# Interface swaps in an antibody Fv against a xylose isomerase-like TIM barrel protein

The target was the xylose isomerase-like TIM barrel domain-containing protein of Mitsuokella sp. AF33-22.

Target sequence: MANFTRREHRQHQAECIRWVERTIKVAEKLGTKYIIMFPNHFTKEGCSNFCDKYTKSDGIAAITALLMRLEPKLESSGITLLLEPLNNHGADNGMLVTDTEEGAAIIRAVNSDYVRLLLDVFHMQLMHGNLWEHIRENLDIAPYIHLADVPDRHEAGTGEINFRYLLHMLREKGYEGTICPEYLPQEDTDDSLYIWKQLLVGNDKRDSS

Starting heavy and light chains, each numbered sequentially: VH: QVQLQQPGTDLVKPGASVKLSCKASGYNFGTYAQHWVKQRPGQGLEWIGNIIAALNLINQNEKFKNKATLTVDKSSSTAYMHLSSLTSEDSAVYYCAILRNKINYWGQGTTLTVSS VL: DIVMTQSQKFMSTSVGDRVSVTCKASQNIYNKLAWYQQKPGQSPKALIYSASNRVSGVPDRFTGSGSGTDFTLTISDVQSEDLTEYFCEQHLNLFVTFGGGTKLEIK

Backbone model:
């Protein structure tokens, strides 16, 4: 915790807490169940301004400690915070948490139903692949899954991910969480939504009219 | 079906070092904090530290900073604790454990005896 | 550092009695407290998590209560197998602290 003692670092943590508290209030008024938090709130750019000893491990410890401090507020509100590991291939170089197993370890350390993992298969494919193994190992802490294809984050079939296999395996495991396409339509939006609909209801028909 | 397997006993000489092992099975080894706990005969439980393999993160009781070194071997799902410069005060049962709410499993403990 | 204090190292009781083991935290730990039972020669066994939730398979006679800084493990209708040692444990953050323990003995 020595790296946690810098006054500027503590002030940044307090500002993040206040931001999350305001977001919780908005979520309560809107009646939403989840809020999403990206790890880039703790990027090493913030550390490089204040500390020449700030490492990735220091940042992960800081995120974990922050989430533990937030957990009582989330529990009292009934709102679940979802941590979403992202990729580091684009403009977001230097993202702190990009590996699913790092995100999972943070969530398991916090150990609360109100702090959980969001699995985005687009980011997972860019960072490590082996999608089903990582999903299967973390179903107990991942109530929300985002779907999009690689490389351009378009609908299923525009890239290399075998969504039919993944969705079949999720059904076989009895996954009760939320599965949501979060993507950019390549062409027509309605055509893209039809593709997802066929996959999500377990129907591979080419025409569902 | 979570199991944490530890050797039952180990006998070492004062001044030596020892490496205690804890082999895990039945869960995702790298994403759970692996804790170590010391218990001297007739005394309470004393937390030594933990290691979270997926995070490369070690949290340790300051009392043990220069006594214990925590490591893991992910390929064998085994946690290790190296104890150095052993004295009779290090004679104790050493447990490995997962210590969080519903995820709460203990090894059987290794009884370490430091004796000339 | 968060200090966990069990002020009574020994407590005398009889089979059939109701006994309460107390634990005090040096700061607010919310409900981030567990209770353990340890029989001689055995590993600790979790009884209560999150201050008041019984672990599956733990008899109903074990009840956890409290929050913040003051916590209690109550054993109603004490059985002979309950005459052993009890520890509290805090896990507010990545660091863990145990209480010093309370041994229940026959009166």
């Amino acid at each position: 915790m020595a790296n946690f003692t810098r006054r500027e670092h503590r002030q940044h943590q307090a500002e993040c807490i206040r931001w999350v508290e305001r977001t919780i209030k908005v979520a309560e008024k809107l009646g939403t169940k989840y809020i999403i938090m990206f790890p880039n709130h703790f990027t090493k750019e913030g550390c490089s301004n204040f500390c020449d000893k700030y490492t990735k491990s220091d940042g992960i410890a800081a995120i974990t400690a922050l989430l533990m401090r937030l957990e009582p507020k989330l529990e009292s509100s009934g709102i679940t915070l979802l941590l979403e590991p992202l990729n580091n291939h684009g403009a977001d170089n230097g993202m702190l948490v990009t590996d699913t197993e790092e995100g999972a370890a943070i969530i398991r350390a916090v150990n609360s139903d109100y702090v959980r993992l969001l699995l985005d298969v687009f980011h997972m494919q860019l960072m490590h692949g082996n999608l089903w193994e990582h999903i299967r190992e973390n179903l107990d802490i991942a109530p929300y899954i985002h779907l999009a294809d690689v490389p351009d984050r378009h609908e299923a079939g525009t890239g290399e991910i075998n969504f039919r296999y993944l969705l079949h395996m999720l059904r076989e495991k009895g996954y009760e969480g939320t599965i949501c396409p979060e993507y950019l339509p390549q062409e027509d939006t309605d055509d893209s939504l039809y593709i997802w609909k066929q996959l999500l209801v377990g129907n591979d028909k080419r025409d569902s009219s | 079906q979570v199991q944490l397997q530890q050797p039952g006993t180990d006998l070492v000489k004062p001044g030596a070092s020892v490496k205690l092992s804890c082999k895990a099975s039945g869960y995702n080894f790298g994403t759970y904090a692996q804790h170590w706990v010391k218990q001297r005969p007739g005394q309470g439980l004393e937390w030594i530290g933990n290691i979270i393999a997926a995070l490369n993160l070690i949290n340790q009781n300051e009392k043990f900073k220069n006594k214990a070194t925590l490591t893991v071997d992910k390929s064998s799902s085994t946690a290790y604790m190296h104890l150095s410069s052993l004295t009779s005060e290090d004679s104790a049962v050493y447990y490995c454990a997962i210590l969080r709410n519903k995820i709460n499993y203990w090894g059987q403990g290794t009884t370490l005896t430091v004796s000339s | 550092d968060i200090v966990m204090t069990q002020s009574q190292k020994f407590m005398s009781t009889s089979v059939g009695d109701r006994v309460s083991v107390t634990c005090k935290a040096s700061q607010n730990i919310y409900n981030k407290l567990a209770w353990y039972q340890q029989k001689p020669g055995q590993s600790p066994k979790a009884l209560i998590y999150s201050a008041s939730n019984r672990v599956s398979g733990v008899p109903d006679r074990f009840t956890g209560s409290g929050s913040g800084t003051d916590f209690t493990l109550t054993i109603s209708d004490v059985q002979s197998e309950d005459l052993t040692e009890y520890f509290c444990e805090q896990h507010l953050n990545l660091f863990v602290t145990f209480g010093g323990g309370t041994k229940l003995e026959i009166k």

All structures and binding effects here are model predictions, and experiments might show otherwise.

## Round 1: light L92Y

Light L92, in CDR-L3, only grazed target M68. Predicted affinity after L92Y improved, and the variant became the baseline. The tyrosine touched M68 just as lightly, and heavy N101 lost a hydrogen bond to the target N111 backbone, so the contacts did not explain the gain.

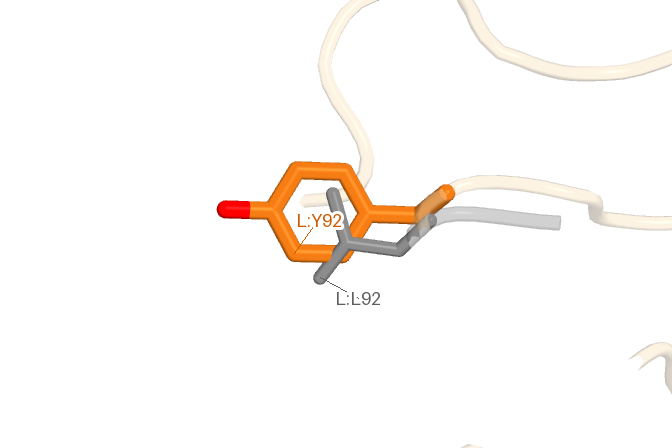
Light L92Y, with the old side chain gray and the new one orange; target residues, blue in the close-ups, are too distant to appear here. Only one of the repeated predictions is pictured each time, with dashes for its possible hydrogen bonds; the discussion ignores those that don't recur across predictions.

## Round 2: heavy Y32R, A54I and L55R

Heavy Y32, in CDR-H1, lay against target R108 and hydrogen-bonded to it. In CDR-H2, A54 rested on target E101, and L55 sat among target I60, E102, A105 and I106. Given these swaps, the binder was predicted to bind far worse, and they were dropped. No reliable pose emerged. Arginine may have been repelled by R108 or poorly accommodated in the largely nonpolar L55 site, but the effects could not be separated.

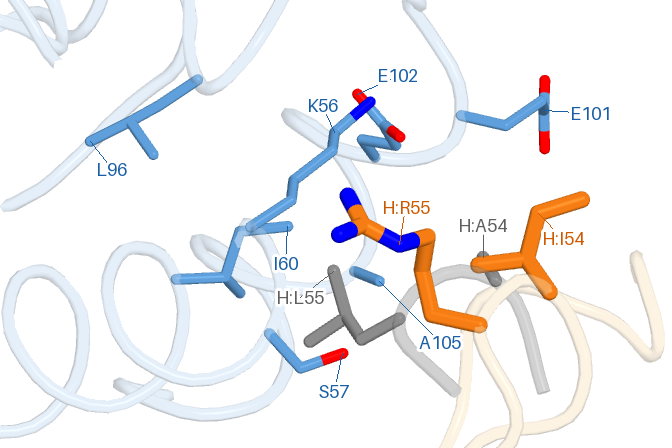
Heavy L55R and A54I laid onto the earlier pose, with target residues including I60, E101, E102 and A105.

## Round 3: heavy A54I and L55E

The same CDR-H2 pair was changed, A54 beside target E101 and L55 in the patch around target I60 and I106. The model showed a large loss in affinity relative to the baseline, which was retained. Again the binder could not be placed with confidence. Burying a carboxylate near target E102 would plausibly be costly, although A54I, shared with round 2, might also have contributed.

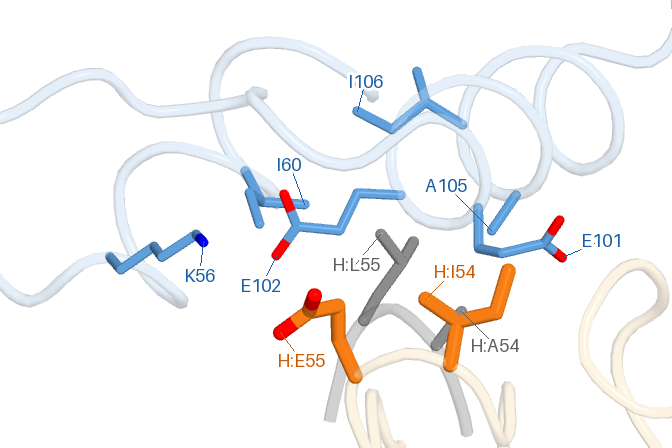
Heavy L55E and A54I laid onto the earlier pose, with target residues including I60, E101, E102 and I106.

## Round 4: heavy G30T and light N93T

Heavy G30 had no stable target contact, and light N93 brushed target M68. Versus the baseline, the pair was predicted to bind better, and both swaps were carried forward. Heavy T30 formed a hydrogen bond to target E101, while light T93 remained peripheral. A hydroxyl partner for that carboxylate was a plausible source of the gain, though neither swap was tested alone.

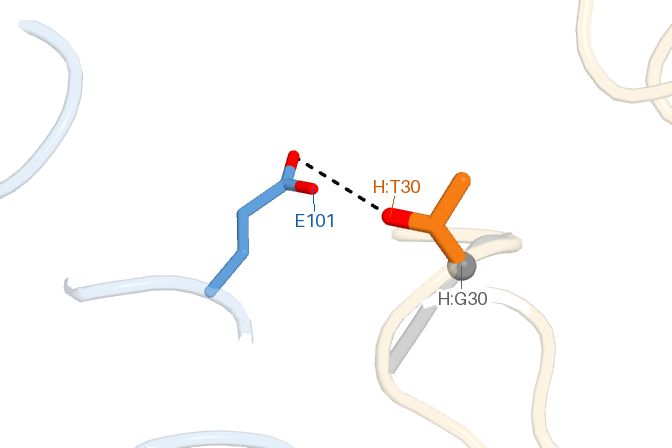
Heavy G30T beside target E101.

## Round 5: heavy N104R

Heavy N104, in CDR-H3, made no lasting contact with the target. With arginine there, expected affinity decreased sharply, and the baseline stood. The arginine found no partner either. The light chain gained contacts with target A65, P72 and K73, but heavy T31 lost its packing against target E101 and A104 and its hydrogen bond to R108. The swap seemed to act indirectly, perhaps by altering how the loops were seated.

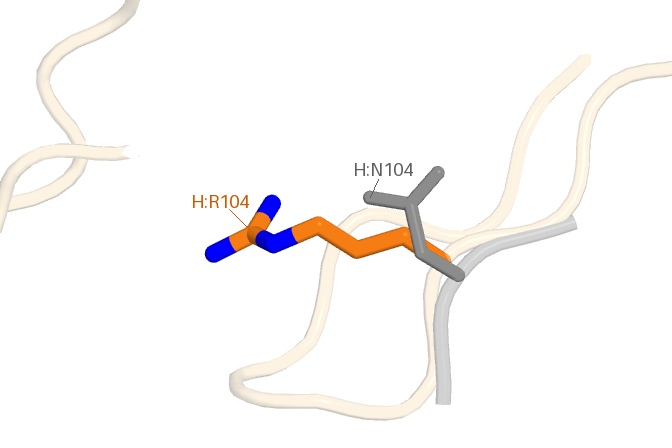
Heavy N104R with the old binder laid onto the new pose and no target residue near enough to draw.

## Round 6: heavy L55W and light T93N

Heavy L55 filled the site formed by target I60, E102, A105 and I106, and light T93 skimmed target M68. Introducing these swaps decreased predicted affinity, so neither was kept. The tryptophan reached target A61, T64 and A109 but left E102, and the pose shifted. Heavy T31 moved to target A109, giving up E101, A104 and R108. The larger ring probably won its extra contacts by displacing CDR-H1.

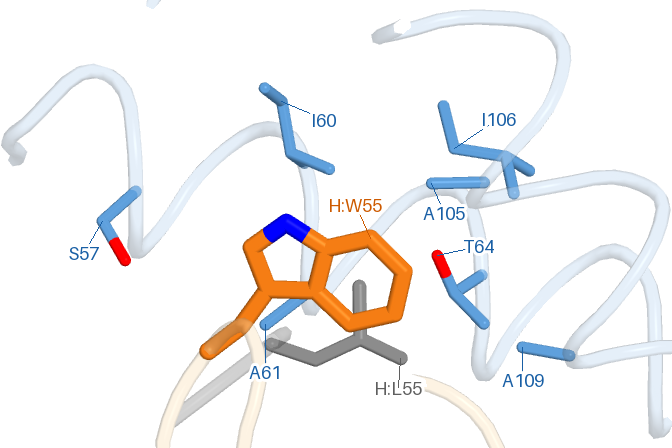
Heavy L55W with the old binder laid onto the new pose, among target residues including I60, A61, T64, I106 and A109.

## Round 7: heavy N28T and Q34H, light H91N

Heavy N28 lay at the fringe of target E101, R108 and E137, heavy Q34 had no persistent contact, and light H91 grazed target M68. Computed affinity after the swaps was reduced, and they were discarded. T28 and H34 did not engage the target, and N91 stayed marginal. Despite new contacts from heavy R100 and light Y92, heavy T31 came away from target E101, A104 and A105, again suggesting that CDR-H1 seating mattered.

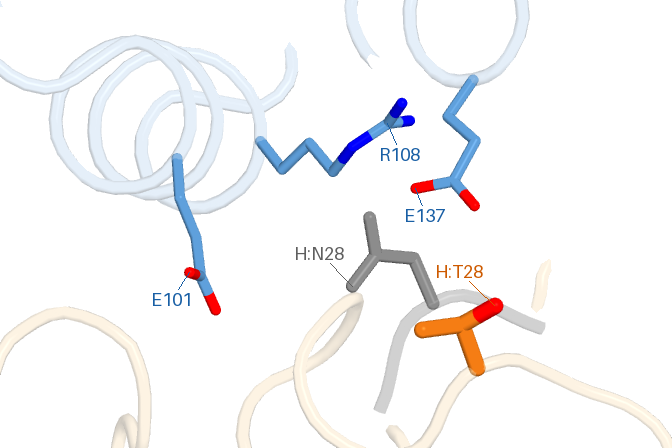
Heavy N28T with target E101, R108 and E137.

## Round 8: light Y92Q and L94F

Light Y92 lightly touched target M68, R69 and P72, while L94 lay against target T64 and M68. Given both swaps, the binder was expected to bind much worse, and the baseline was kept. Q92 lost touch with R69, and F94 extended to target A109. Heavy R100 gained contacts, but heavy T31 again left target E101, A104 and A105. Either aromatic bulk at 94 or removal of the round 1 tyrosine could have been responsible.

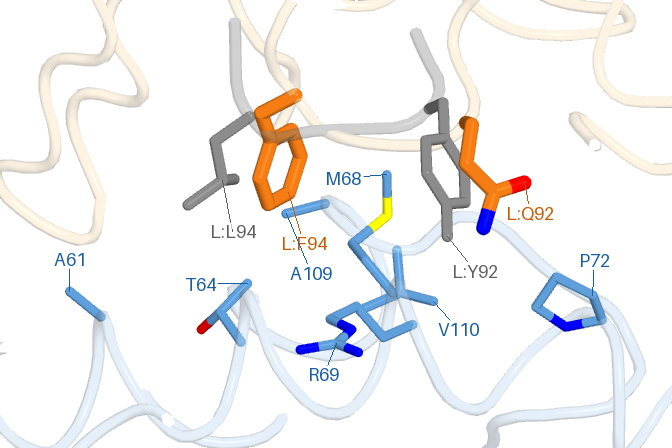
Light L94F and Y92Q with target residues including T64, M68, R69, P72 and A109.

## Round 9: light L94E

Light L94 made nonpolar contact with target T64 and M68. After L94E, the model showed approximate parity with the baseline, and the swap was not adopted. The glutamate traded that packing for a salt bridge to target R69, which light Y92 and T93 also contacted. Heavy T31 lost target A104, and heavy K102 lost a salt bridge to target D113. The gains and losses apparently balanced.

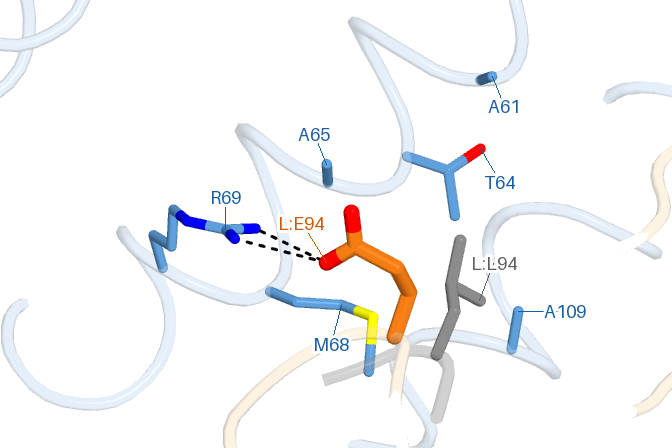
Light L94E with target residues including T64, M68 and R69.

## Round 10: heavy A54H and N101L

Heavy A54 rested on target E101, and heavy N101 both contacted and hydrogen-bonded to target N111. Versus the baseline, this variant was predicted to bind worse and was set aside. H54 hydrogen-bonded to target D99 and lay against E101 and E102, but L101 merely brushed N111, and heavy T31 lost target A104. Leucine's inability to form side-chain hydrogen bonds may have outweighed any benefit from the histidine.

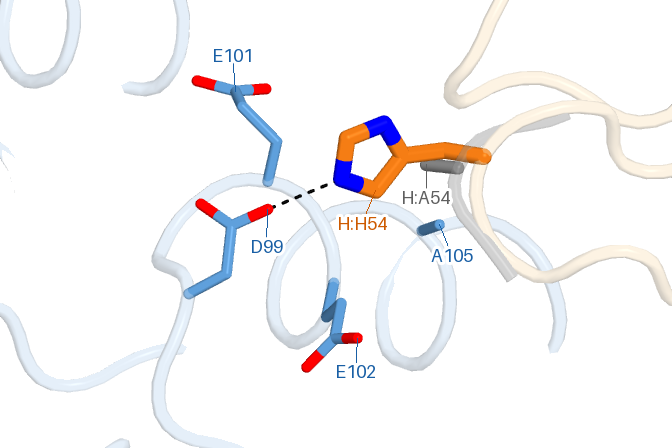
Heavy A54H with target D99, E101, E102 and A105.

## Round 11: heavy Y32H, light Y30W and L94V

Heavy Y32 packed against and hydrogen-bonded to target R108, light Y30 covered target P72, and light L94 contacted target T64 and M68. With these swaps, expected affinity stayed about level, and the baseline remained. H32 kept the packing without the hydrogen bond, W30 still covered P72, and V94 retained only M68. These similar side chains appeared to be tolerated, although opposing effects could have cancelled.

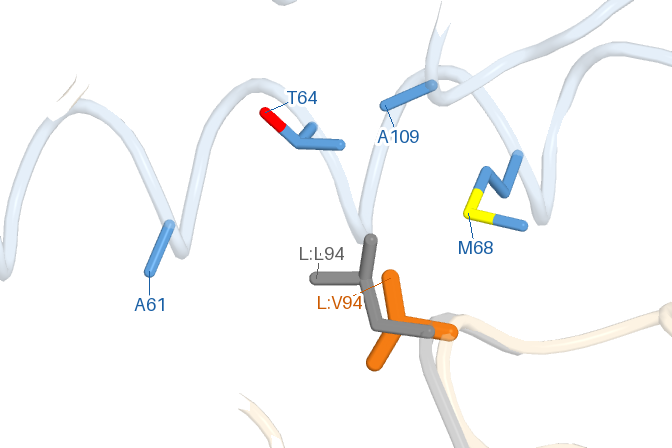
Light L94V with target A61, T64, M68 and A109.

## Round 12: heavy L99I and R100I, light T93N

Heavy L99 grazed target N111, and heavy R100 lay against it, close to the like charge of target R108. Light T93 brushed target M68. Introducing the swaps increased predicted affinity, and all were carried forward, restoring the original light N93. I99 and N93 remained marginal, I100 had no stable contact, and heavy N101 lost its packing and a hydrogen bond with N111, though its backbone still bonded there. Relief of repulsion from R108 was a plausible explanation, but R100I was not isolated.

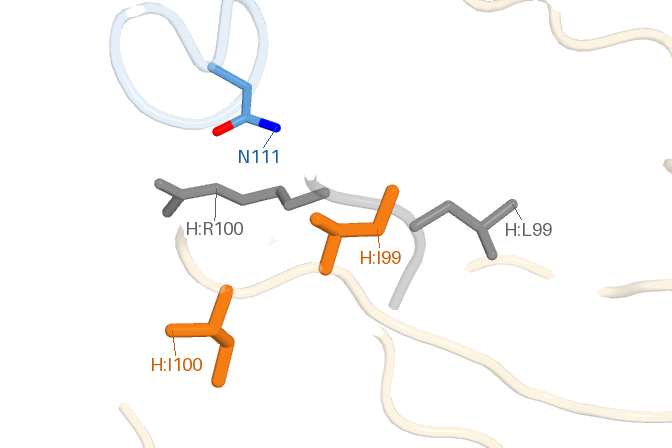
Heavy R100I and L99I near target N111, with the old binder laid onto the new pose.

## Round 13: heavy L55Y and light L94N

Heavy L55 occupied the site around target I60 and I106, and light L94 lay against target T64 and M68. Predicted affinity after these swaps was greatly reduced, and both were dropped. The model gave no dependable pose. Tyrosine may have been too bulky at 55, as tryptophan seemed to be, while asparagine would offer less nonpolar surface at 94.

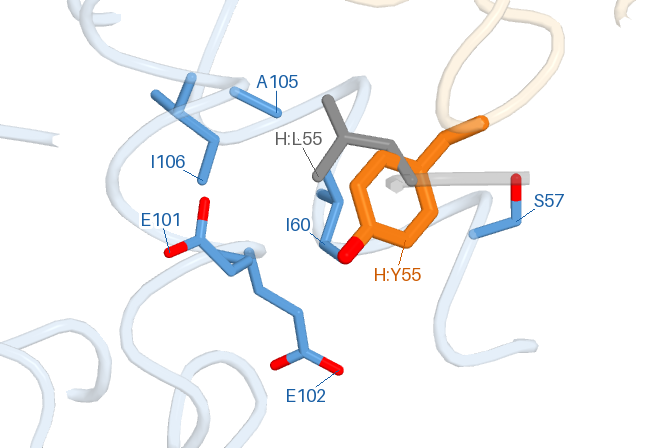
Heavy L55Y with target residues including I60, E102, A105 and I106.

## Round 14: heavy Y32H and I100K, light Y30F

Heavy Y32 held target R108 by packing and a hydrogen bond, heavy I100 had no regular partner, and light Y30 covered target P72. Given these swaps, the binder was expected to bind worse, so the baseline stood. H32 again lost the hydrogen bond, F30 preserved the P72 contact, and K100 found no partner. The backbone hydrogen bond to target N111 passed from heavy N101 to K102. Because Y32H was tolerated in round 11, the restored positive charge at 100 was a reasonable, unconfirmed suspect.

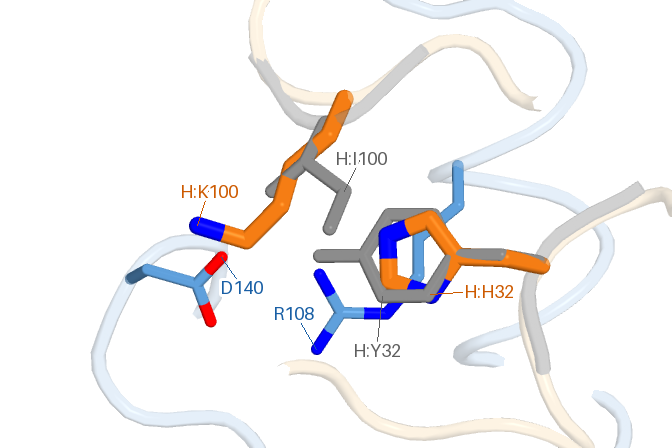
Heavy Y32H and I100K with target R108 and D140.

## Round 15: light Y30K, Y92D and L94Y

Light Y30 lay on target P72, Y92 skimmed target M68 and R69, and L94 contacted target T64 and M68. The model showed a large loss in affinity, and the swaps were not retained. K30 formed a salt bridge to target E75, but light N31 and K32 lost their bonds to it, suggesting competition for the carboxylate. D92 disengaged, Y94 extended to target A109, and heavy N101 lost its backbone bond to target N111. As in round 8, an aromatic at 94 coincided with loss of Y92, leaving their effects entangled.

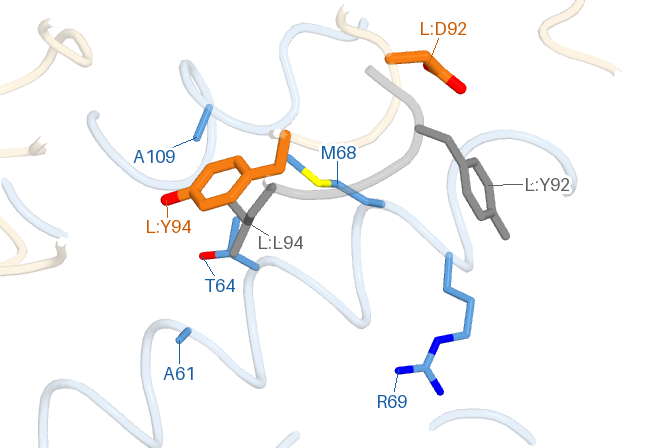
Light L94Y and Y92D with target residues including T64, M68, R69 and A109.

## Final design

The best design came from round 12 and differed from the start by heavy G30T, L99I and R100I and light L92Y. It was predicted to bind far better than the start, with a confidently modelled interface.

Final sequences: VH: QVQLQQPGTDLVKPGASVKLSCKASGYNFTTYAQHWVKQRPGQGLEWIGNIIAALNLINQNEKFKNKATLTVDKSSSTAYMHLSSLTSEDSAVYYCAIIINKINYWGQGTTLTVSS VL: DIVMTQSQKFMSTSVGDRVSVTCKASQNIYNKLAWYQQKPGQSPKALIYSASNRVSGVPDRFTGSGSGTDFTLTISDVQSEDLTEYFCEQHYNLFVTFGGGTKLEIK

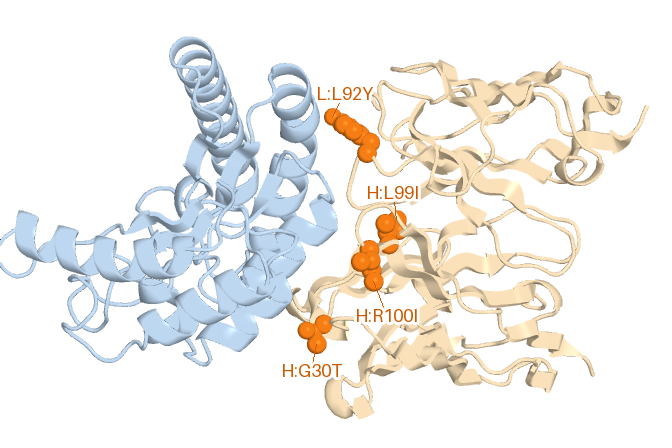
The final complex, with the target pale blue, the binder pale orange and side chains that differ from the start shown as orange spheres.

## What the predictions favored

The predictions favored a well-seated CDR-H1 with neutral hydrogen-bonding side chains: heavy N28 at target E137, T30 at E101, and T31 and Y32 at R108. Every variant that pulled heavy T31 off target E101 fared worse, despite contacts gained elsewhere. In CDR-H2, leucine at heavy 55 suited the helical patch of target I60, E102, A105 and I106, flanked by a small A54, the N56 backbone at target S57, and L57 at target A61. Charged or aromatic replacements at 55 appeared only in poorer variants, always alongside other swaps.

On the light chain, the model favored an aromatic at 30 over target P72, N31 and K32 at target E75, and the K32 salt bridge to E71. Tyrosine was preferred at light 92, for unclear reasons. Light 94 accepted leucine or valine against target M68, or glutamate paired with R69, whereas variants with aromatics or asparagine there fared poorly.

In CDR-H3, the predictions favored a polar heavy 101 near target N111 and an uncharged heavy 100. They argued against arginine at heavy 104 and, more tentatively, against positive charge near target R108.